How does an antibody grip a surface where greasy and charged side chains sit side by side? This site on the NDUFA2 subunit from Blastocystis combines the start of the chain with several helices, offering methionines, alanines and a tyrosine among lysines, an arginine and glutamates. A binder has to cover the nonpolar parts without stranding charges or hydrogen-bonding groups.

The target sequence: MAWRYKLGKCLQEVRFLYCESSAGSKGVRDFIEKQYYSLKAMNPILPIIVRECDGTRAKVLARYDYNNMRELDLEDMTDKEVENCMKRLVEIGEVMPKCPTAIPRPESVV

The starting antibody Fv, with heavy and light variable domains: VH: QVQLVQSGAEVKKPGASVKVSCKASGYTFTDYVIVWVRQAPGQGLEWMGDLVIINGYAFYSENFKGRVTMTRDTSTSTVYMELSSLRSEDTAVYYCARLHSEIPVLDHWGQGTLVTVSS VL: DIQMTQSPSSLSASVGDRVTITCQASQDVGKDLSWYQQKPGKAPKLLIYYTSRLADGVPSRFSGSGSGQDYTLTISSLQPEDFATYYCLQDYDEDRTFGQGTKLEIK

Here is the predicted structure of the unmutated complex.
Amino acid sequence: MAWRYKLGKCLQEVRFLYCESSAGSKGVRDFIEKQYYSLKAMNPILPIIVRECDGTRAKVLARYDYNNMRELDLEDMTDKEVENCMKRLVEIGEVMPKCPTAIPRPESVV
Amino acid sequence: QVQLVQSGAEVKKPGASVKVSCKASGYTFTDYVIVWVRQAPGQGLEWMGDLVIINGYAFYSENFKGRVTMTRDTSTSTVYMELSSLRSEDTAVYYCARLHSEIPVLDHWGQGTLVTVSS
Amino acid sequence: DIQMTQSPSSLSASVGDRVTITCQASQDVGKDLSWYQQKPGKAPKLLIYYTSRLADGVPSRFSGSGSGQDYTLTISSLQPEDFATYYCLQDYDEDRTFGQGTKLEIK
């Protein structure tokens, strides 16, 4: 559970790239269908960009502070394996350098 | 100022359903998550599920999946938890709690609702 | 699922004592561990989050530590208001799992 609520704290942007029709993108399509709206609701400020391109391999691109980027290949993954990749991107972000001048996410309450 | 006020105690027969309400105030209701936790008498705490308020999407514990439904009414800032096919082991205090938006921990709790299931 | 085991299940202590409660996870929980205090007839109250950070209004006599599978809550000098049941909570995986609780009683 915690990784879903940390996504916008640890990442500055997420991009999914996949094919609407290919078998190799089915796991990404299933993950997006099942979890996109919940992840967006949990992280209202985080850009979660979904791009469909014919013939592309399925992948996700994470952007961190200082424009550090990480790309993961999602081709032929199940939706559960895609979820595990998202957990990994969050874990990577937890140890990434944070920009001290970054604008805080809204709705921060303690 | 943040408050979660729950409905009153209930007594039910086995096989019935119960619907517990949780009214939120003092914050922007739709920006947060409500979590349900129960506690059987003399026992520990048990997570039941999360309800994302803005879209009504729920994450249920596998232990309750198929018997629990969590809903909200944004016009009254109220969350509902309905548990069906009640058994004697469902006798517990049921809590709603708010999930902190930046640090995912349960920062405010309702007062609890005792549900008693007896023959 | 991740199992959380607290030790001890109960203990008796006197005002002024140093108390340590442990929580062991069945796998690494990545410091996604919090501690809650519950008094009889009351809802739980958040004490510690992210292993070691005090929630607002929590006295400095409370501290948390740990990593991987092993976590501790320490009360450095026990006060009368600290007699309660304490729960750890992990939320690293797809579920939230509480420990079974530790009841702290007056000696």
């Amino acid at each position: 559970m915690a990784w879903r609520y940390k996504l916008g704290k640890c990442l500055q942007e997420v991009r999914f790239l996949y094919c609407e029709s290919s078998a190799g993108s089915k796991g990404v399509r299933d993950f997006i269908e099942k979890q996109y709206y919940s992840l967006k609701a949990m992280n209202p400020i985080l850009p979660i960009i979904v791009r469909e391109c014919d013939g592309t391999r399925a992948k996700v691109l994470a952007r961190y502070d200082y424009n550090n980027m990480r790309e993961l290949d999602l081709e032929d993954m199940t939706d559960k394996e895609v979820e595990n990749c998202m957990k990994r991107l969050v874990e990577i972000g937890e140890v990434m350098p944070k920009c001290p001048t970054a604008i805080p996410r809204p709705e921060s309450v303690v | 100022q943040v408050q979660l006020v729950q409905s009153g105690a209930e007594v039910k027969k086995p096989g019935a359903s119960v619907k517990v309400s949780c009214k939120a105030s003092g914050y922007t209701f739709t920006d947060y998550v409500i979590v349900w936790v129960r506690q059987a008498p003399g026992q520990g705490l048990e997570w039941m599920g999360d309800l994302v308020i803005i879209n009504g999407y729920a994450f249920y514990s596998e232990n309750f999946k198929g018997r629990v439904t969590m809903t909200r009414d944004t016009s009254t800032s109220t969350v509902y938890m309905e548990l069906s096919s009640l058994r004697s082991e469902d006798t517990a205090v049921y809590y709603c709690a708010r999930l902190h938006s930046e640090i995912p921990v349960l920062d405010h709790w309702g007062q609890g609702t005792l549900v008693t299931v007896s023959s | 699922d991740i199992q959380m085991t607290q030790s001890p299940s109960s203990l008796s202590a006197s005002v002024g004592d140093r108390v340590t409660i442990t929580c062991q996870a069945s796998q690494d929980v990545g410091k996604d561990l919090s501690w809650y205090q519950q008094k009889p007839g009351k809802a739980p109250k958040l004490l510690i989050y992210y292993t070691s950070r005090l929630a607002d209004g929590v006295p400095s006599r409370f501290s948390g530590s740990g990593s991987g599978q092993d976590y501790t809550l320490t009360i450095s000098s026990l006060q009368p208001e600290d007699f309660a049941t304490y729960y750890c909570l992990q939320d690293y995986d797809e579920d939230r799992t509480f420990g079974q609780g530790t009841k702290l009683e007056i000696k």

Binder residues carry the prefix H: or L: for their chain, and target residues have no prefix. Numbering runs sequentially along each chain and follows no antibody scheme. All structures and binding effects here are computed, and only experiments could confirm them.

At the outset, the heavy chain lies against Y5 and the helix bearing S38, A41 and M42, while the light chain meets M1, A2 and nearby charged residues. Each trial makes a substitution in the best design so far.

In CDR-L3, L:R96 packs against M1. Does L:R96I show enhanced affinity over the starting design? No, predicted affinity is diminished, and the variant has no reliable bound pose. Isoleucine seems a natural neighbor for methionine, but it may lack the reach or the charge that arginine supplies here.

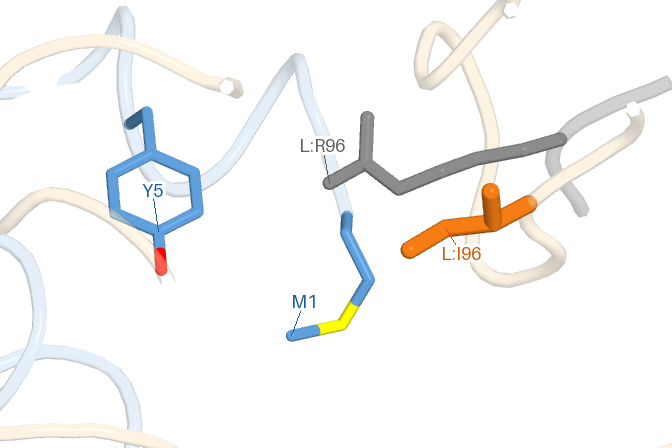
L:R96I near M1 and Y5, with the old side chain in gray, the new one in orange and target residues in blue. These views use one predicted model apiece and draw its polar contacts as dashes; the description keeps to bonds found in a majority of the models.

The backbone of L:D93, in the same loop, hydrogen-bonds to the backbone of M1. Does L:D93W give the target a stronger partner? No, the prediction is an equivalent one. The hydrogen bond survives, as it needs no particular side chain. L:Y92 gains packing on K87 while H:D50 and H:F59 lose theirs on M1, so gains and losses may cancel. The aspartate stays.

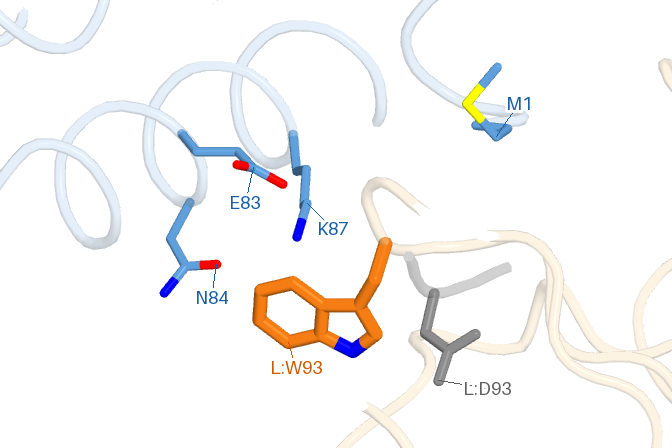
L:D93W with target residues M1, E83, N84 and K87.

H:L99, in CDR-H3, rests against Y5. How would H:L99W change the interaction? It is predicted to weaken it, leaving the placement of the antibody uncertain. Several binder side chains already surround Y5, and there is probably too little room for an indole.

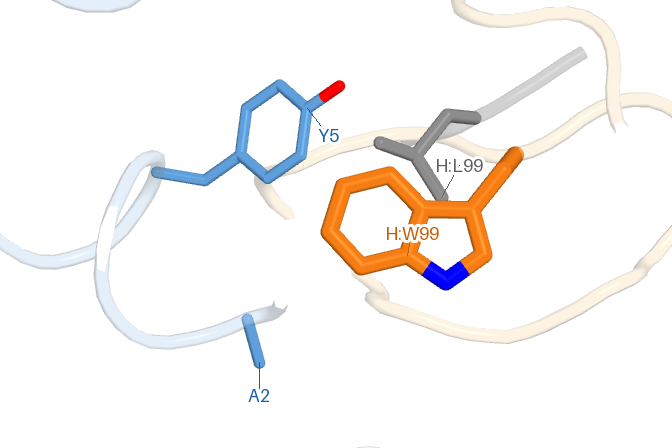
H:L99W beside A2 and Y5 of the target.

H:D50, in CDR-H2, packs against M1 and hydrogen-bonds to Y5. Would H:D50Y help or hurt? It is expected to hurt, and no convincing complex emerges. Tyrosine can form hydrogen bonds too, but its hydroxyl sits at the far end of a large ring and probably cannot stand in for the short carboxylate.

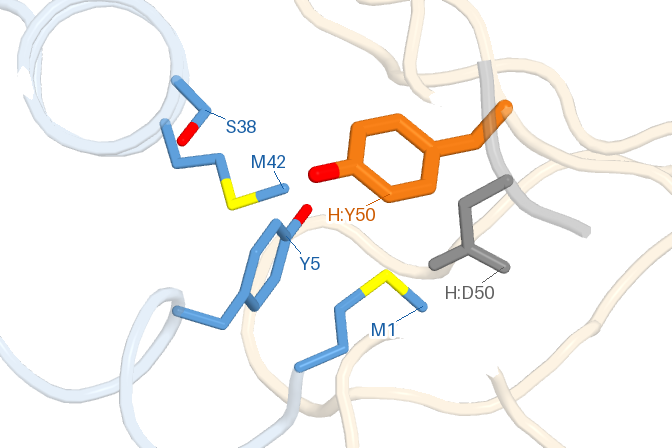
H:D50Y with M1, Y5, S38 and M42 of the target.

Further along CDR-H2, H:Y57 lies on S38 and hydrogen-bonds to the backbone of K34. What happens to binding if we introduce H:Y57W? Predicted binding decreases sharply. With no dependable pose to inspect, we can only infer that the broader ring system fits poorly against this helix.

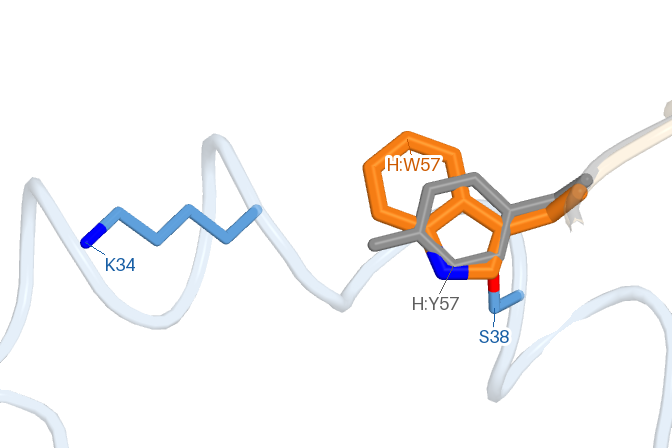
H:Y57W near K34 and S38, with the variant laid onto the earlier design's pose.

Back in CDR-L3, L:R96 still packs against M1. Does L:R96L enhance affinity over the best design so far? No, computed affinity is greatly diminished, and again the binding arrangement is unresolved. Both isoleucine and leucine fall short, which suggests that arginine contributes more than nonpolar surface. Its charge might balance nearby binder carboxylates, though the target contacts do not establish this.

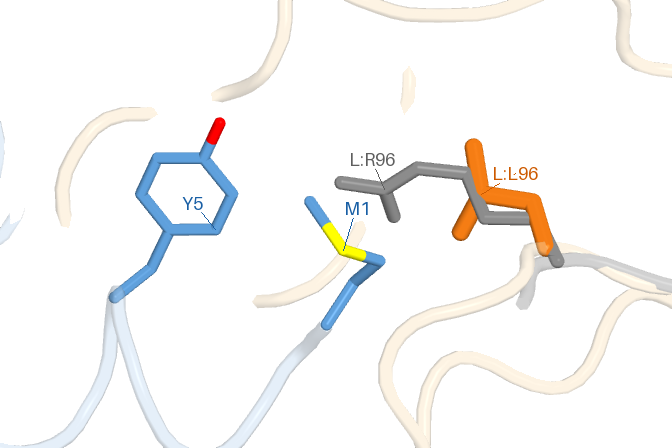
L:R96L near M1 and Y5, with the variant superposed on the earlier design's pose.

H:E102, in CDR-H3, only grazes K9. Does H:E102Q make a stronger partner for the target? No, the prediction is a weaker one, without a trustworthy pose. Glutamine keeps the shape but removes the charge, so attraction to this lysine-bearing region may matter even where direct contact is slight.

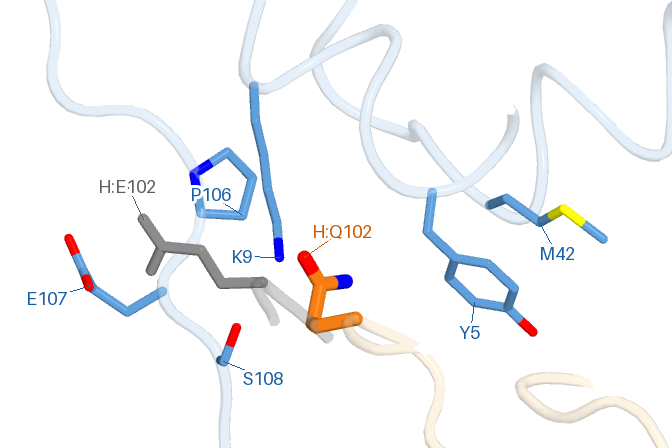
H:E102Q with target residues Y5, K9, M42, P106, E107 and S108.

H:P104, also in CDR-H3, packs against A2 and Y5. How would H:P104I change the interaction? It is predicted to strengthen it greatly. Isoleucine keeps both contacts and reaches K6, while L:Y92 gains packing on K87. That light-chain contact also appeared with L:D93W without a net benefit, so the likelier explanation is that isoleucine covers the first helix more fully, perhaps helped by a less constrained backbone. H:P104I is carried forward.

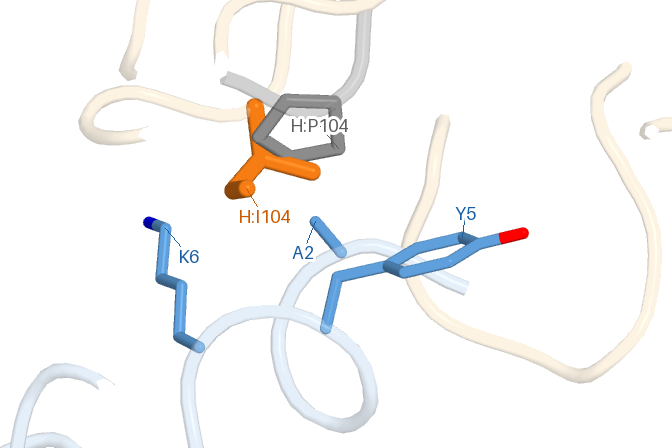
H:P104I beside A2, Y5 and K6 of the target.

L:D95, in CDR-L3, makes only glancing contact with M1. Would adding L:D95P help or hurt? It is predicted to help a great deal, although the proline has no steady contact with the target. The pose shifts: framework residue H:W47 now packs on M1, L:D91 gains a hydrogen bond to the M1 backbone, and the H:S101 backbone bonds to K9. Meanwhile H:F59 leaves S38, and the L:D93 backbone loses its bonds to M1 and R4.

The benefit is probably indirect. Proline may hold the loop in a shape that suits the start of the target chain, and removing a charge from an acidic loop may also contribute. The best design so far now carries H:P104I + L:D95P.

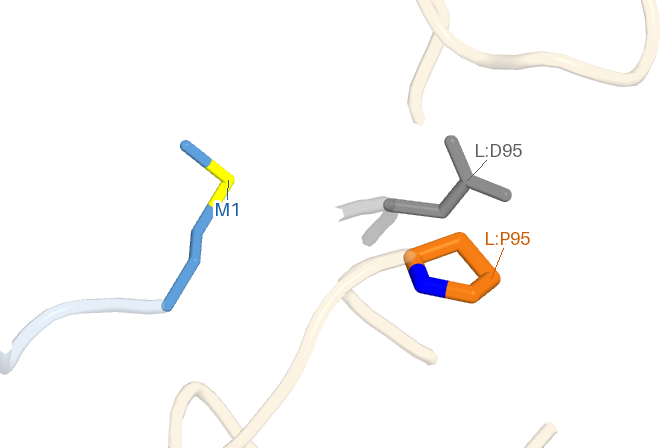
L:D95P near the target's M1.

In this new pose, H:Y57 packs against S38 and A41. What happens to binding with H:Y57F? Predicted binding stays put. Phenylalanine makes the same contacts, so the hydroxyl appears dispensable here. Together with the earlier tryptophan result, this suggests that ring size is what counts. The tyrosine is retained.

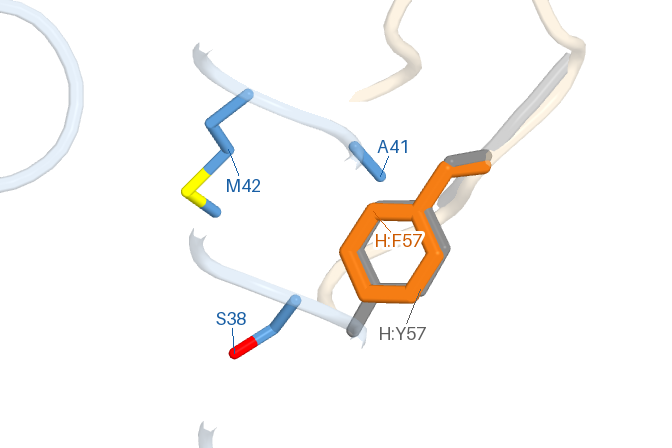
H:Y57F with S38, A41 and M42 of the target.

L:D32, in CDR-L1, forms a salt bridge with K6. Does L:D32E show enhanced affinity? No, modelled affinity is comparable. Glutamate keeps the salt bridge but lies close to the like charge of the target's E94. Either acid seems able to serve K6, and the design keeps the shorter one.

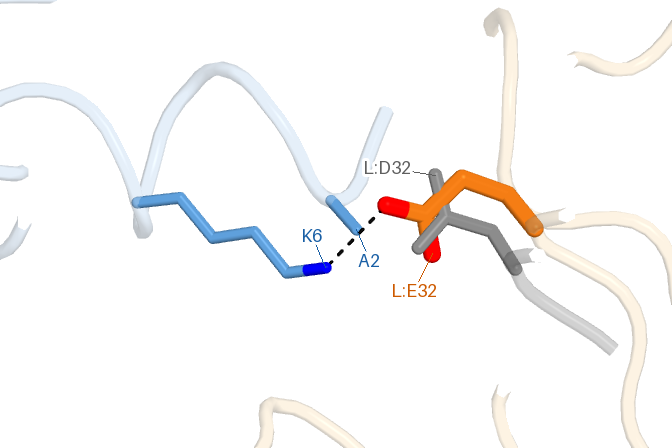
L:D32E beside A2 and K6 of the target.

H:D50 now both hydrogen-bonds to Y5 and packs against it. Does H:D50F offer the target a stronger partner? No, it is predicted to be a far weaker one, with no well-defined docking position. Phenylalanine cannot make the hydrogen bond and adds bulk. As with tyrosine, a ring seems a poor replacement for a small polar group next to Y5.

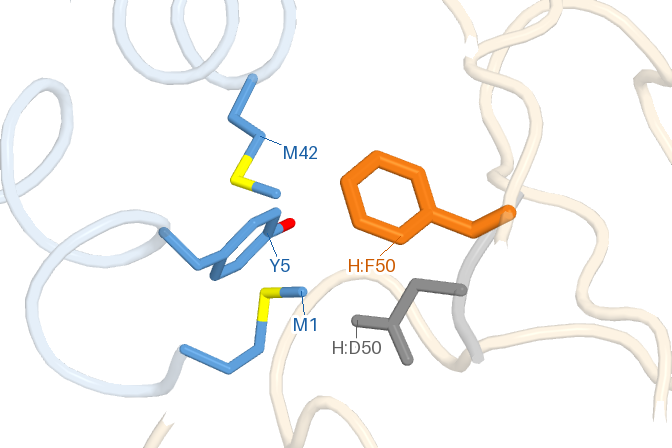
H:D50F among target residues M1, Y5 and M42.

In CDR-L3, L:Y92 makes a backbone-to-backbone hydrogen bond with M1 and packs against K87. How would L:Y92I change the interaction? By the prediction, it likely wouldn't. The backbone bond remains and the K87 contact disappears, implying that this packing adds little. The substitution is not kept.

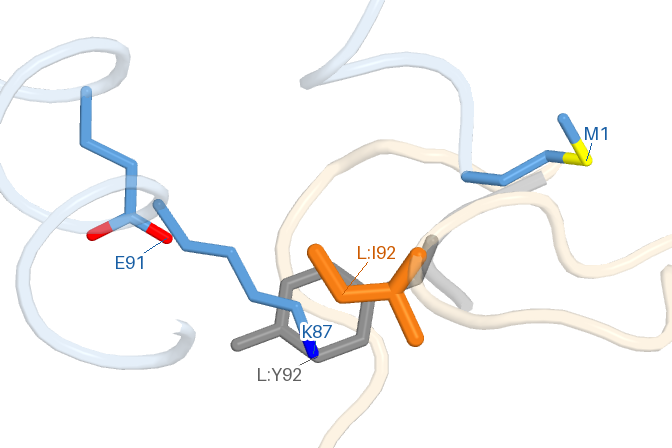
L:Y92I with M1, K87 and E91 of the target.

With L:Y92 still bonded to M1 and resting on K87, would L:Y92F help or hurt? Neither, really, in the computed comparison. Both contacts persist without the hydroxyl. Since tyrosine, phenylalanine and isoleucine fare alike, this position probably works mainly through its backbone. Tyrosine stays.

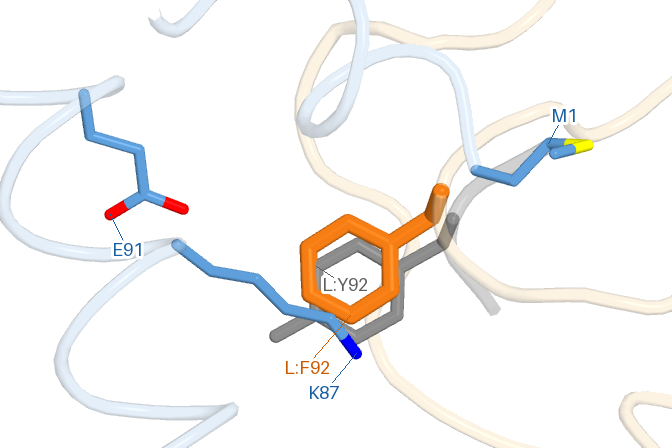
L:Y92F near target residues M1, K87 and E91.

H:I54, in CDR-H2, just brushes P44. What happens to binding if we introduce H:I54N? It is expected to stay put. Asparagine makes no lasting target contact, and the isoleucine seems to have had little to lose at this edge of the interface. The design is left unchanged.

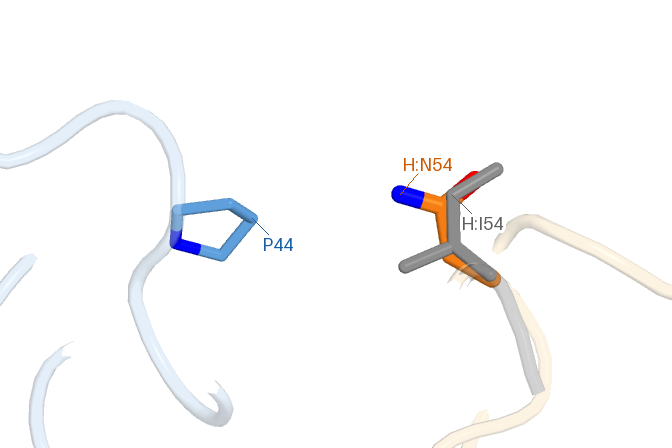
H:I54N near the target's P44.

L:E94, in CDR-L3, packs against M1 and forms a salt bridge with R4, but also sits near the like charge of E83. Does L:E94Y enhance affinity over the best design so far? No, predicted affinity is greatly diminished. Tyrosine still packs on M1, L:D93 takes over the pairing with R4, and H:F59 regains S38. However, L:D91 loses its hydrogen bonds to the M1 backbone, and H:D50 stops packing on Y5. The glutamate probably helps seat the whole loop, which outweighs any repulsion from E83.

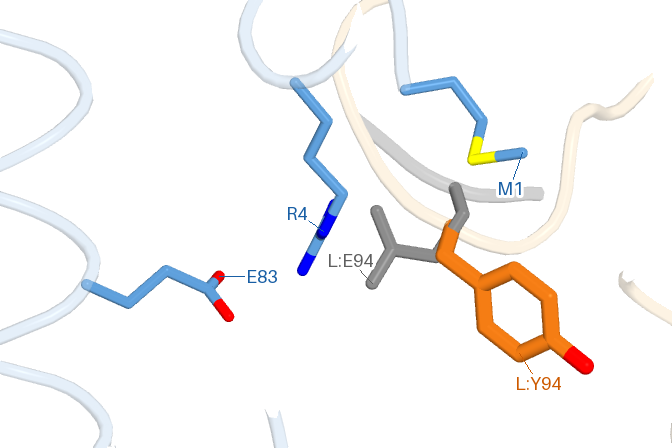
L:E94Y with target residues M1, R4 and E83.

The best design overall is H:P104I + L:D95P. It is predicted to bind far better than the starting antibody, and its interface is modelled with confidence.

Its sequence: VH: QVQLVQSGAEVKKPGASVKVSCKASGYTFTDYVIVWVRQAPGQGLEWMGDLVIINGYAFYSENFKGRVTMTRDTSTSTVYMELSSLRSEDTAVYYCARLHSEIIVLDHWGQGTLVTVSS VL: DIQMTQSPSSLSASVGDRVTITCQASQDVGKDLSWYQQKPGKAPKLLIYYTSRLADGVPSRFSGSGSGQDYTLTISSLQPEDFATYYCLQDYDEPRTFGQGTKLEIK

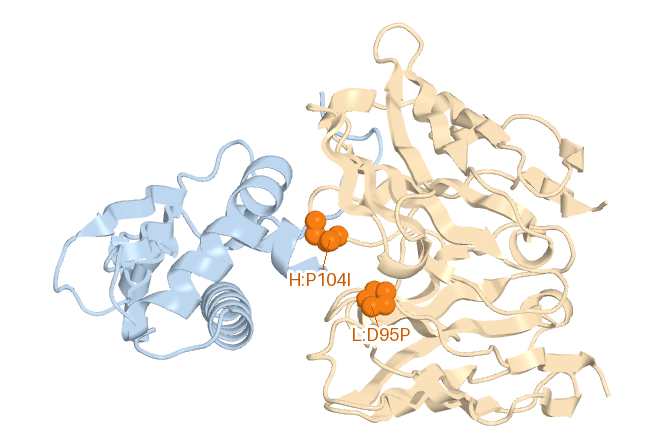
The final complex, with the target in pale blue, the binder in pale orange and the side chains that differ from the start as orange spheres.

The predictions favor a binder that closely surrounds the target's first few residues. L:D91 and L:Y92 hydrogen-bond to the backbone at the start of the chain, while H:W47, H:F59, L:E94 and L:R96 pack around M1. Proline is favored at L:95, apparently for loop shape, and arginine is preferred over isoleucine or leucine at L:96. Y5 calls for moderate-sized aliphatic side chains, as at H:V33, H:L99 and H:I104, together with a small hydrogen-bonding partner at H:D50. The helix carrying S38 and A41 accepts tyrosine or phenylalanine at H:57.

Around this core, the predictions favor acids facing the target's basic residues: L:E94 for R4, aspartate or glutamate at L:32 for K6, and H:E102 for K9, a pair that forms a salt bridge in the final model. L:92, L:93 and H:54 tolerate the substitutions tried, with no predicted gain. The changes to avoid are aromatic rings at H:50, tryptophan at H:57 or H:99, and loss of the charged side chains at H:102, L:94 or L:96.